# Fitting a helical minibinder to phosphoglycolate phosphatase

The surface covered here is a patch of helices and adjoining loops on phosphoglycolate phosphatase from Alphaproteobacteria, where small hydrophobic side chains lie between charged residues. The binder is an 80-residue helical miniprotein. All structures and binding effects below come from computation and are not experimental observations.

Target sequence: MTNDRIDAIVFDLDGTLIDSAPDLRAALNVFLVTQGRSEIDLATVHRMIGDGSTVFVRQAMEMTGDPADETELPAMVRAYLDIYEANVAVLTEPYDGVLDTLAAIKKAGYRTGVCTNKPQAAALGVLDALGLAPHIDAVGGGDHYPERKPHPGHLLGLLNDLGVDPGRTIMVGDNEHDAAAAEGAGAEFVLMSYGYARKPLDQIPAAARLDRFTDLPDVIARLDRSPSS

Starting binder sequence: NQDQRDLLLFLFAAHIAAAPPEEREGLRLLSRAQARAYRAGNPEEQQEIVEEAIGDVLAASPEIRDRVLDLVARELELKQ

Computed backbone of the complex, before any changes:
């Protein structure tokens, strides 16, 4: 009996591996003060995570006054990112058990990747600062490929860099964009319940739904098994 | 109800963003240690968190050594 259907596990970052909302909020509010705008609270920021930095800044400007001038928005996003990138991993922590579980997944022989709408520089910085980087073989930030989640091209680009077939991949994420990217790429999808999803979790298609990251190795082993007769 | 630590986090982010590049990594590590210490519920845990971080802070940004040592001294006095 051979059990070799999966070669790679690819993770979203914010809301899956790391709880980054407090640091995202802190940098956003420094930026908003430079724009003469009111601060945004943590609960609101939780609902704003997942669509990348341009959407994050645009929504923040809309919520705190006149909408951003779209011709100036790229410069605003750069200014926000300069603040955030200097401040990665001040309050951000991995979710419980993430570090040890990633190490176990690597020891079991799987390739690992991060597929995130967070910009590449920020993603690399936080993974390094939290000691997660040794357990990740490739990182695809939101600005690293021509497409980004929910477009499957984001995941497909990362898998090409890993040298792994999408049909032999599990995508692990916390929201509907992760599920859509996995479906479009032909990968399996596992949903973590504790992240930043805005849709009801039961409306997000997944092969499994987990409350704890530490339950992931058992699910991987199940999905890696040969079909039973 | 806002977390009372939200203002402190804002001040950390603004301070780090304004700092000279060579100070930023040390200031980030210091801010992380302070934030973790504020989450801790007792002086013994707070001291352990700061002590574990000090070496890394000073190695990353020796330029802030005196500020870090002054801060640590004040934190230890507050444990009475």
């Amino acid at each position: 009996m051979t059990n070799d259907r999966i070669d790679a596990i690819v993770f979203d970052l914010d809301g899956t591996l790391i709880d980054s909302a407090p640091d995202l909020r802190a940098a956003l509010n420094v930026f908003l003060v430079t724009q003469g705008r009111s601060e945004i609270d943590l609960a609101t920021v939780h609902r704003m995570i997942g669509d990348g930095s341009t959407v994050f800044v645009r929504q923040a400007m809309e919520m705190t006054g006149d909408p951003a001038d779209e011709t100036e928005l790229p410069a605003m996003v750069r200014a926000y990112l300069d603040i955030y990138e200097a401040n990665v991993a001040v309050l951000t922590e991995p979710y419980d058990g993430v570090l040890d579980t990633l190490a176990a997944i690597k020891k079991a022989g799987y390739r690992t990747g991060v597929c995130t709408n967070k910009p590449q520089a920020a993603a690399l910085g936080v993974l390094d600062a939290l000691g997660l980087a040794p357990h990740i073989d490739a990182v695809g930030g939101g600005d690293h490929y021509p497409e980004r989640k929910p477009h499957p091209g984001h995941l497909l680009g990362l898998l090409n860099d890993l040298g792994v077939d999408p049909g032999r991949t599990i995508m692990v994420g916390d929201n509907e964009h992760d599920a859509a990217a996995a479906e479009g790429a032909g990968a399996e999808f596992v949903l973590m319940s504790y992240g930043y999803a805005r849709k009801p979790l039961d409306q997000i298609p997944a092969a499994a739904r987990l409350d704890r990251f530490t339950d992931l190795p058992d699910v991987i082993a199940r999905l890696d098994r040969s079909p039973s007769s | 109800n806002q977390d009372q630590r939200d203002l402190l986090l804002f001040l950390f982010a603004a301070h780090i963003a304004a700092a000279p590049p060579e100070e930023r990594e040390g200031l980030r590590l210091l801010s992380r240690a302070q934030a973790r210490a504020y989450r801790a519920g007792n002086p013994e845990e707070q001291q352990e968190i700061v002590e574990e971080a000090i070496g890394d802070v000073l190695a990353a940004s020796p330029e802030i050594r005196d500020r870090v040592l002054d801060l640590v001294a004040r934190e230890l006095e507050l444990k009475q």

In the starting model, binder helix 1 runs across target Ala26, Val30, Ile83 and Asn87, with binder Asp6 forming a salt bridge to target Arg25. Helix 2 meets the target loop from Val88 to Glu93. Substitutions always refer to the binder, and each variant is compared with the reference, the best design up to that point.

## 1. Ala13Glu

Ala13Glu is predicted to weaken binding. Binder Ala13 rests on target Ala26, and its backbone hydrogen-bonds to target Asn87. The variant cannot be placed reliably on the target, plausibly because glutamate brings bulk and charge into a space suited to a methyl group.

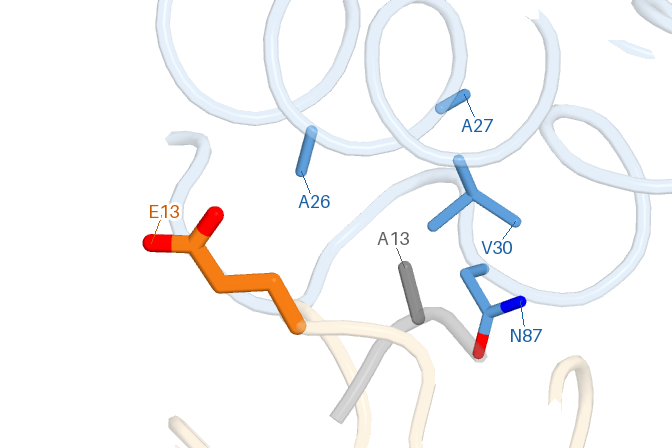
Ala13Glu near target Ala26, Ala27, Val30 and Asn87, with the old side chain gray, the new one orange and target residues blue. The close-ups each come from a single predicted structure, whose polar contacts are dashed; only those that persist from model to model count as bonds in the text.

## 2. Phe10Ile/Arg28Tyr

The Phe10Ile/Arg28Tyr variant underperforms in silico. In the reference, binder Phe10 covers target Asn29, Val30 and Val33, while binder Arg28 lies against target Val88 and hydrogen-bonds to its backbone. Isoleucine changes the shape of the first contact and tyrosine removes the guanidinium from the second. With no dependable complex to inspect, neither can be singled out.

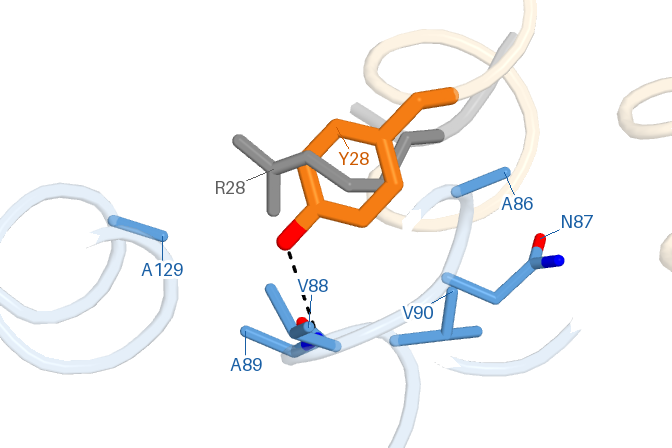
Arg28Tyr beside target Ala86 through Val90, and Ala129.

## 3. Asp6Ser/Ala17Pro/Arg36Gln

Together, Asp6Ser/Ala17Pro/Arg36Gln are predicted to be deleterious, and the binding mode becomes uncertain. Serine cannot keep the salt bridge from binder Asp6 to target Arg25. Proline may distort helix 1 where Ala17 meets target Ile83, and glutamine removes a positive charge that only grazes target Glu93. Any of these could contribute.

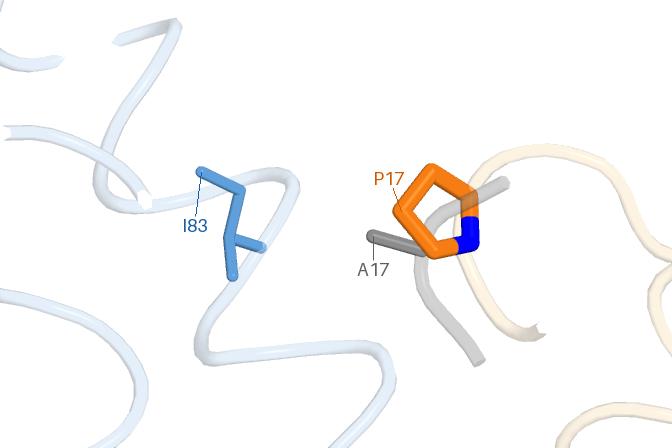
Ala17Pro near target Ile83, with the variant overlaid on the earlier design's pose.

## 4. Ile16Asn

Ile16Asn on its own is predicted to weaken binding. Binder Ile16 sits against target Ala86 and Asn87, and the variant has no well-defined position. The smaller, polar asparagine probably cannot supply the nonpolar surface that isoleucine offers here.

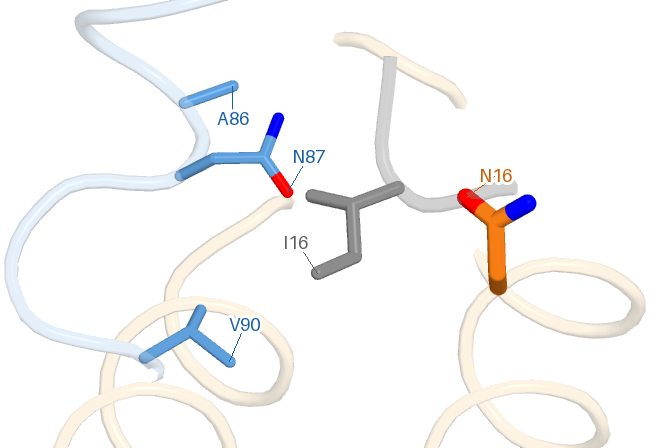
Ile16Asn overlaid on the earlier design's pose, near target Ala86, Asn87 and Val90.

## 5. Ala13Leu

Ala13Leu also underperforms in silico. The close approach of binder Ala13 to target Ala26 and Asn87 gives way to an uncertain arrangement. Since a hydrophobic replacement and a charged one both lose ground, size is the likelier constraint.

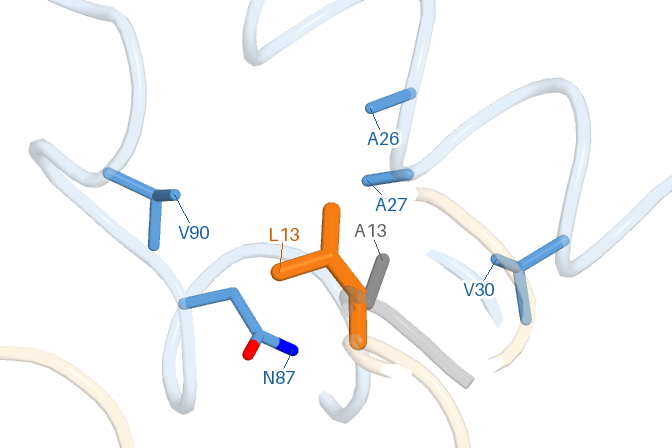
Ala13Leu among target Ala26, Ala27, Val30, Asn87 and Val90.

## 6. Phe10Gly

Phe10Gly is predicted to be beneficial and becomes the reference. The ring's contacts with target Asn29, Val30 and Val33 disappear, and glycine merely brushes target Ala26 and Val30. The contacts do not explain the gain, especially as glycine usually destabilizes a helix.

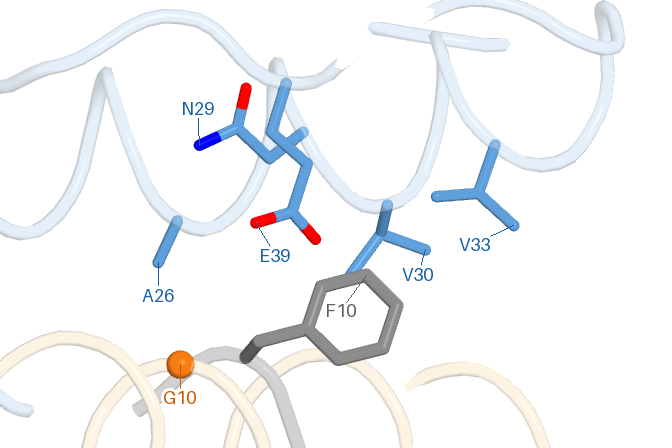
Phe10Gly with target Ala26, Asn29, Val30, Val33 and Glu39.

## 7. Gly10Phe/Ile54Leu

Gly10Phe/Ile54Leu underperforms the new reference in silico. Binder Phe10 regains target Asn29, Val30 and Val33, and binder Ala14 settles on Val30. Position 54, in helix 3, stays off the target with either residue. The result agrees with variant 6, although Ile54Leu may play a part. Gly10 stays.

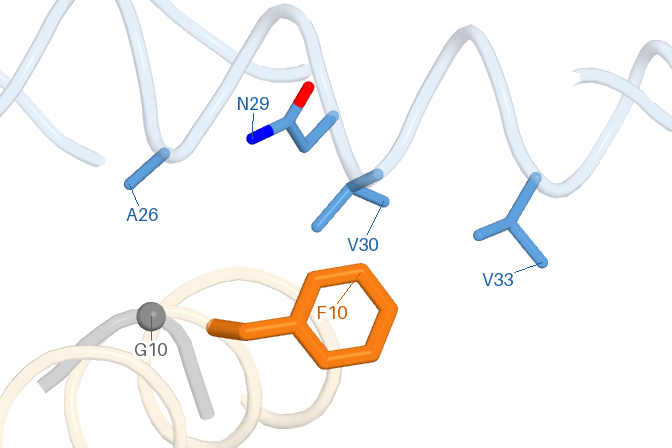
Gly10Phe facing target Ala26, Asn29, Val30 and Val33.

## 8. Leu9Glu/Asp70Glu

The pair Leu9Glu/Asp70Glu is predicted to be neutral. Binder Glu9 keeps leucine's contact with target Leu91 and adds a salt bridge to target Arg25, while position 70, in helix 4, has no lasting contact before or after. The new ion pair brings no evident net gain, and neither substitution is kept.

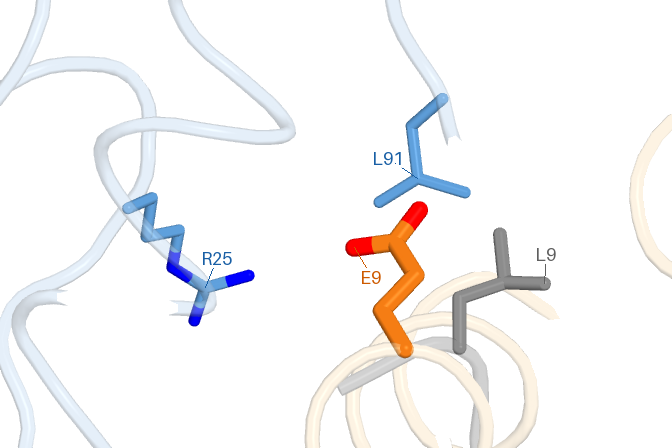
Leu9Glu with target Arg25 and Leu91.

## 9. Leu9Asp

Leu9Asp is predicted to weaken binding sharply, leaving no trustworthy model of the complex. Both leucine and glutamate at this binder position lie against target Leu91. Aspartate has the charge of glutamate but one methylene fewer, so it probably brings its carboxylate too near this nonpolar contact. It is also a poorer helix former.

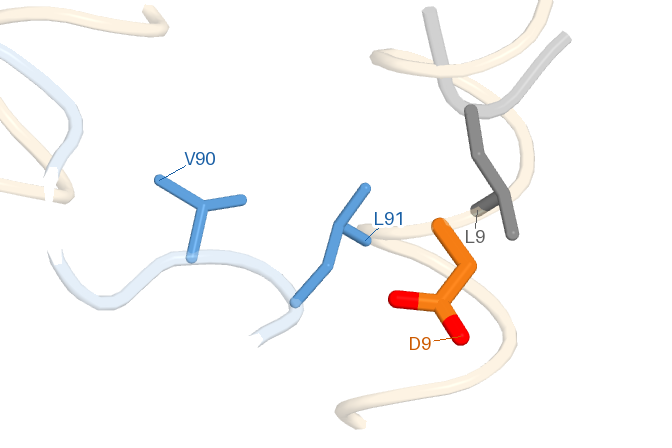
Leu9Asp next to target Val90 and Leu91.

## 10. Asp56Gln/Glu75Tyr

Asp56Gln/Glu75Tyr underperforms by a wide margin in silico. Neither binder Asp56, in helix 3, nor Glu75, in helix 4, holds the target in the reference, yet the variant's placement becomes unreliable. The reference contacts offer no explanation.

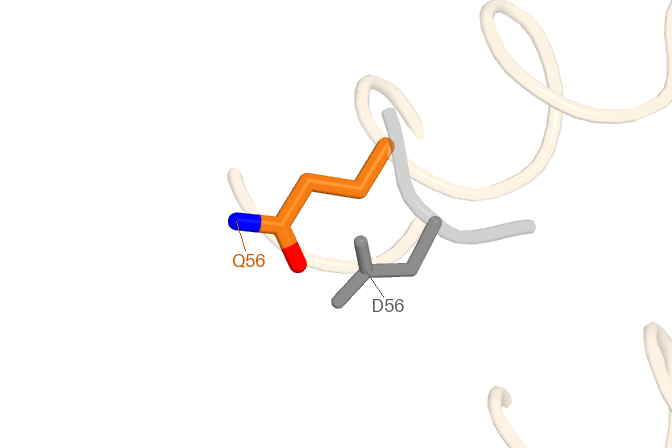
Asp56Gln overlaid on the earlier design's pose, with no target residue close enough to draw.

## 11. Leu9Glu/Ile64Thr

Leu9Glu/Ile64Thr is predicted to strengthen binding, and both substitutions join Gly10 in the reference. Binder Glu9 again takes over the contact with target Leu91, this time without the salt bridge. Position 64, in helix 4, remains off the interface. Helix 2 adjusts, with binder Arg24 reaching target Ala86 and binder Arg28 leaving target Asn87. The contrast with variant 8 suggests a role for Thr64, but that variant also carries Asp70Glu, so the credit stays with the pair.

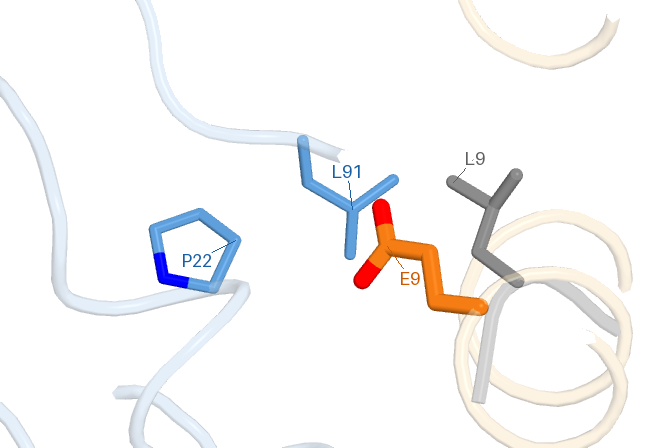
Leu9Glu with target Pro22 and Leu91.

## 12. Leu11Ile/Glu75Tyr

Leu11Ile/Glu75Tyr is predicted to be strongly deleterious. Neither binder Leu11, in helix 1, nor Glu75 has a persistent target contact, and the variant finds no clear binding mode. Glu75Tyr is the substitution it shares with variant 10.

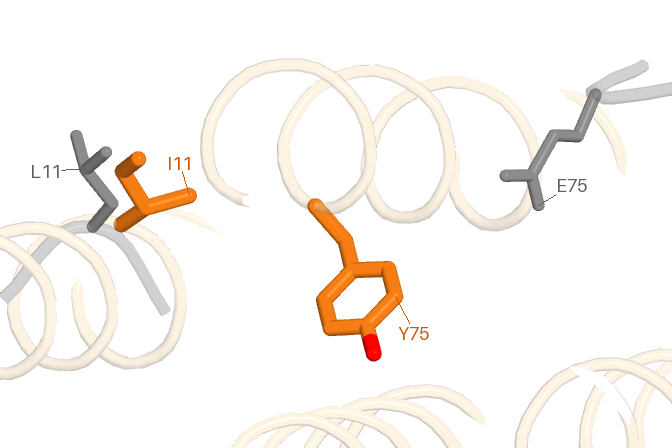
Leu11Ile and Glu75Tyr, with no target residue within drawing range.

## 13. Glu75Tyr

Alone, Glu75Tyr underperforms heavily in silico, again without a credible complex. It is thus sufficient for a loss like that of variant 12, and may account for variant 10 as well. Because binder Glu75 does not engage the target, the cause is unclear, but all three of these variants have glycine at position 10.

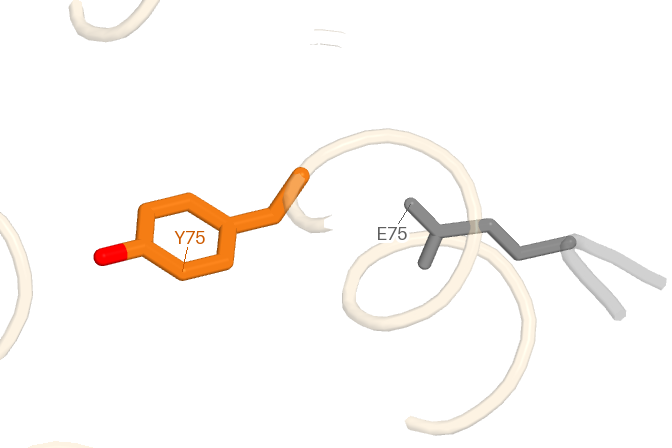
Glu75Tyr overlaid on the earlier design's pose, with no target residue near enough to show.

## 14. Arg28Ala/Arg32Met/Ala35Glu

Arg28Ala/Arg32Met/Ala35Glu is predicted to weaken binding severely. In the reference, both binder arginines lie on target Val90. Arg28 hydrogen-bonds to the target backbone at Val88, and Arg32 does so at Ala89 and Thr92 while pairing with Glu93. Alanine and methionine cannot make these polar interactions, and Glu35 puts a charge where alanine skims target Val90 and Leu91. The variant's position is unresolved. A lost grip on the loop is the likely reason, though the three effects cannot be separated.

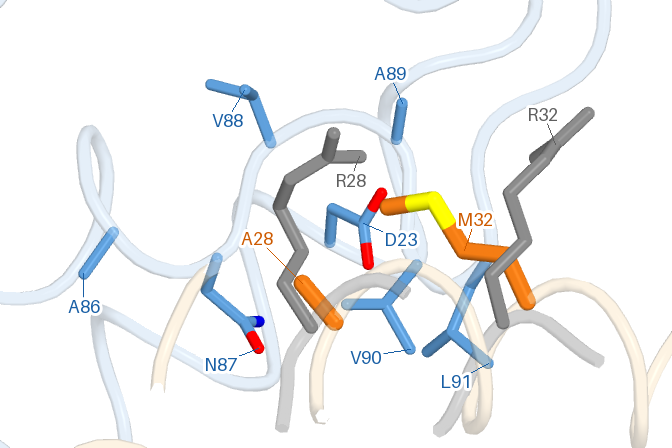
Arg32Met and Arg28Ala near target Asp23 and Ala86 through Leu91.

## 15. Gly10Phe/Glu75Tyr/Glu77Arg

Gly10Phe/Glu75Tyr/Glu77Arg far outperforms the reference in silico, and all three substitutions are kept. None of these binder positions holds the target beforehand. Now Phe10 covers target Asn29, Val30 and Val33, while Tyr75 lies against target Val33 and Glu39 and hydrogen-bonds to the latter. Binder Arg74 and Leu78 also close around Val33, bringing helix 4 into the interface, although Arg77 itself stays clear. Binder Arg24 loses target Ala86, and binder Asp6 ends up near the like charge of target Glu39.

Phe10 and Tyr75 each appear in losing variants without the other, so they may cooperate around Val33. Glu77Arg could also matter, perhaps by making helix 4 less acidic near Glu39. No variant separates these possibilities.

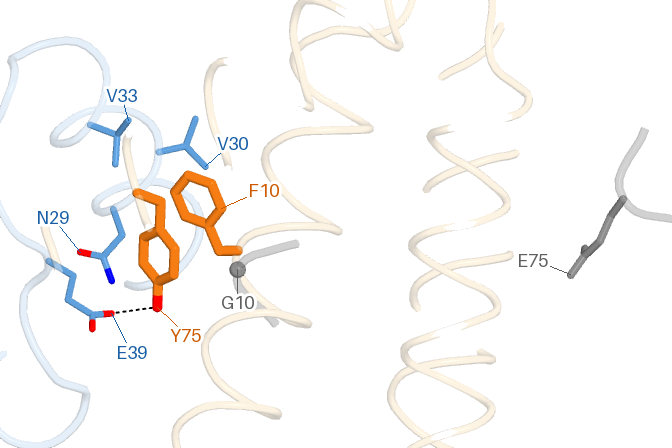
Gly10Phe and Glu75Tyr with target Asn29, Val30, Val33 and Glu39.

## What the target asks of a binder

Variant 15 is the best design overall, with a confidently modelled interface and far stronger predicted binding than the start. Its net substitutions are Leu9Glu/Ile64Thr/Glu75Tyr/Glu77Arg, with Phe10 restored.

Final binder sequence: NQDQRDLLEFLFAAHIAAAPPEEREGLRLLSRAQARAYRAGNPEEQQEIVEEAIGDVLAASPETRDRVLDLVARYLRLKQ

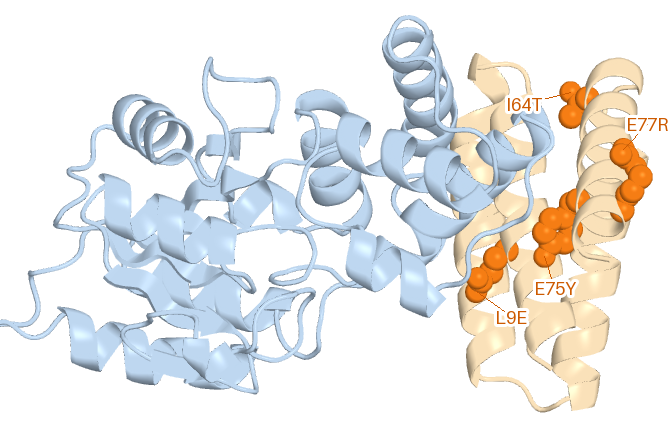
The final complex, with the target pale blue, the binder pale orange and side chains that differ from the start as orange spheres.

On binder helix 1, the predictions favor a small residue at position 13 against target Ala26 and a hydrophobic one at 16 against target Ala86 and Asn87. Position 9 suits leucine or glutamate, either of which reaches target Leu91. Binder Asp6 and Ala17 keep their contacts with target Arg25 and Ile83, though neither is tested alone.

On helix 2, the favored design presents arginines to the target loop. Binder Arg28 lies on target Asn87 and Val90, Arg32 hydrogen-bonds to the loop backbone, and Arg32, Arg36 and Arg39 pair with target Glu93.

The largest predicted gain comes with aromatic residues at binder positions 10 and 75, in a design that also carries Arg77. They surround target Val33 together with binder Arg74 and Leu78, while binder Tyr75 and Lys79 engage target Glu39.

The predictions argue against bulk at position 13, asparagine at 16, aspartate at 9, stripping the arginines from helix 2, and introducing Tyr75 without the substitutions that accompany it in the final design.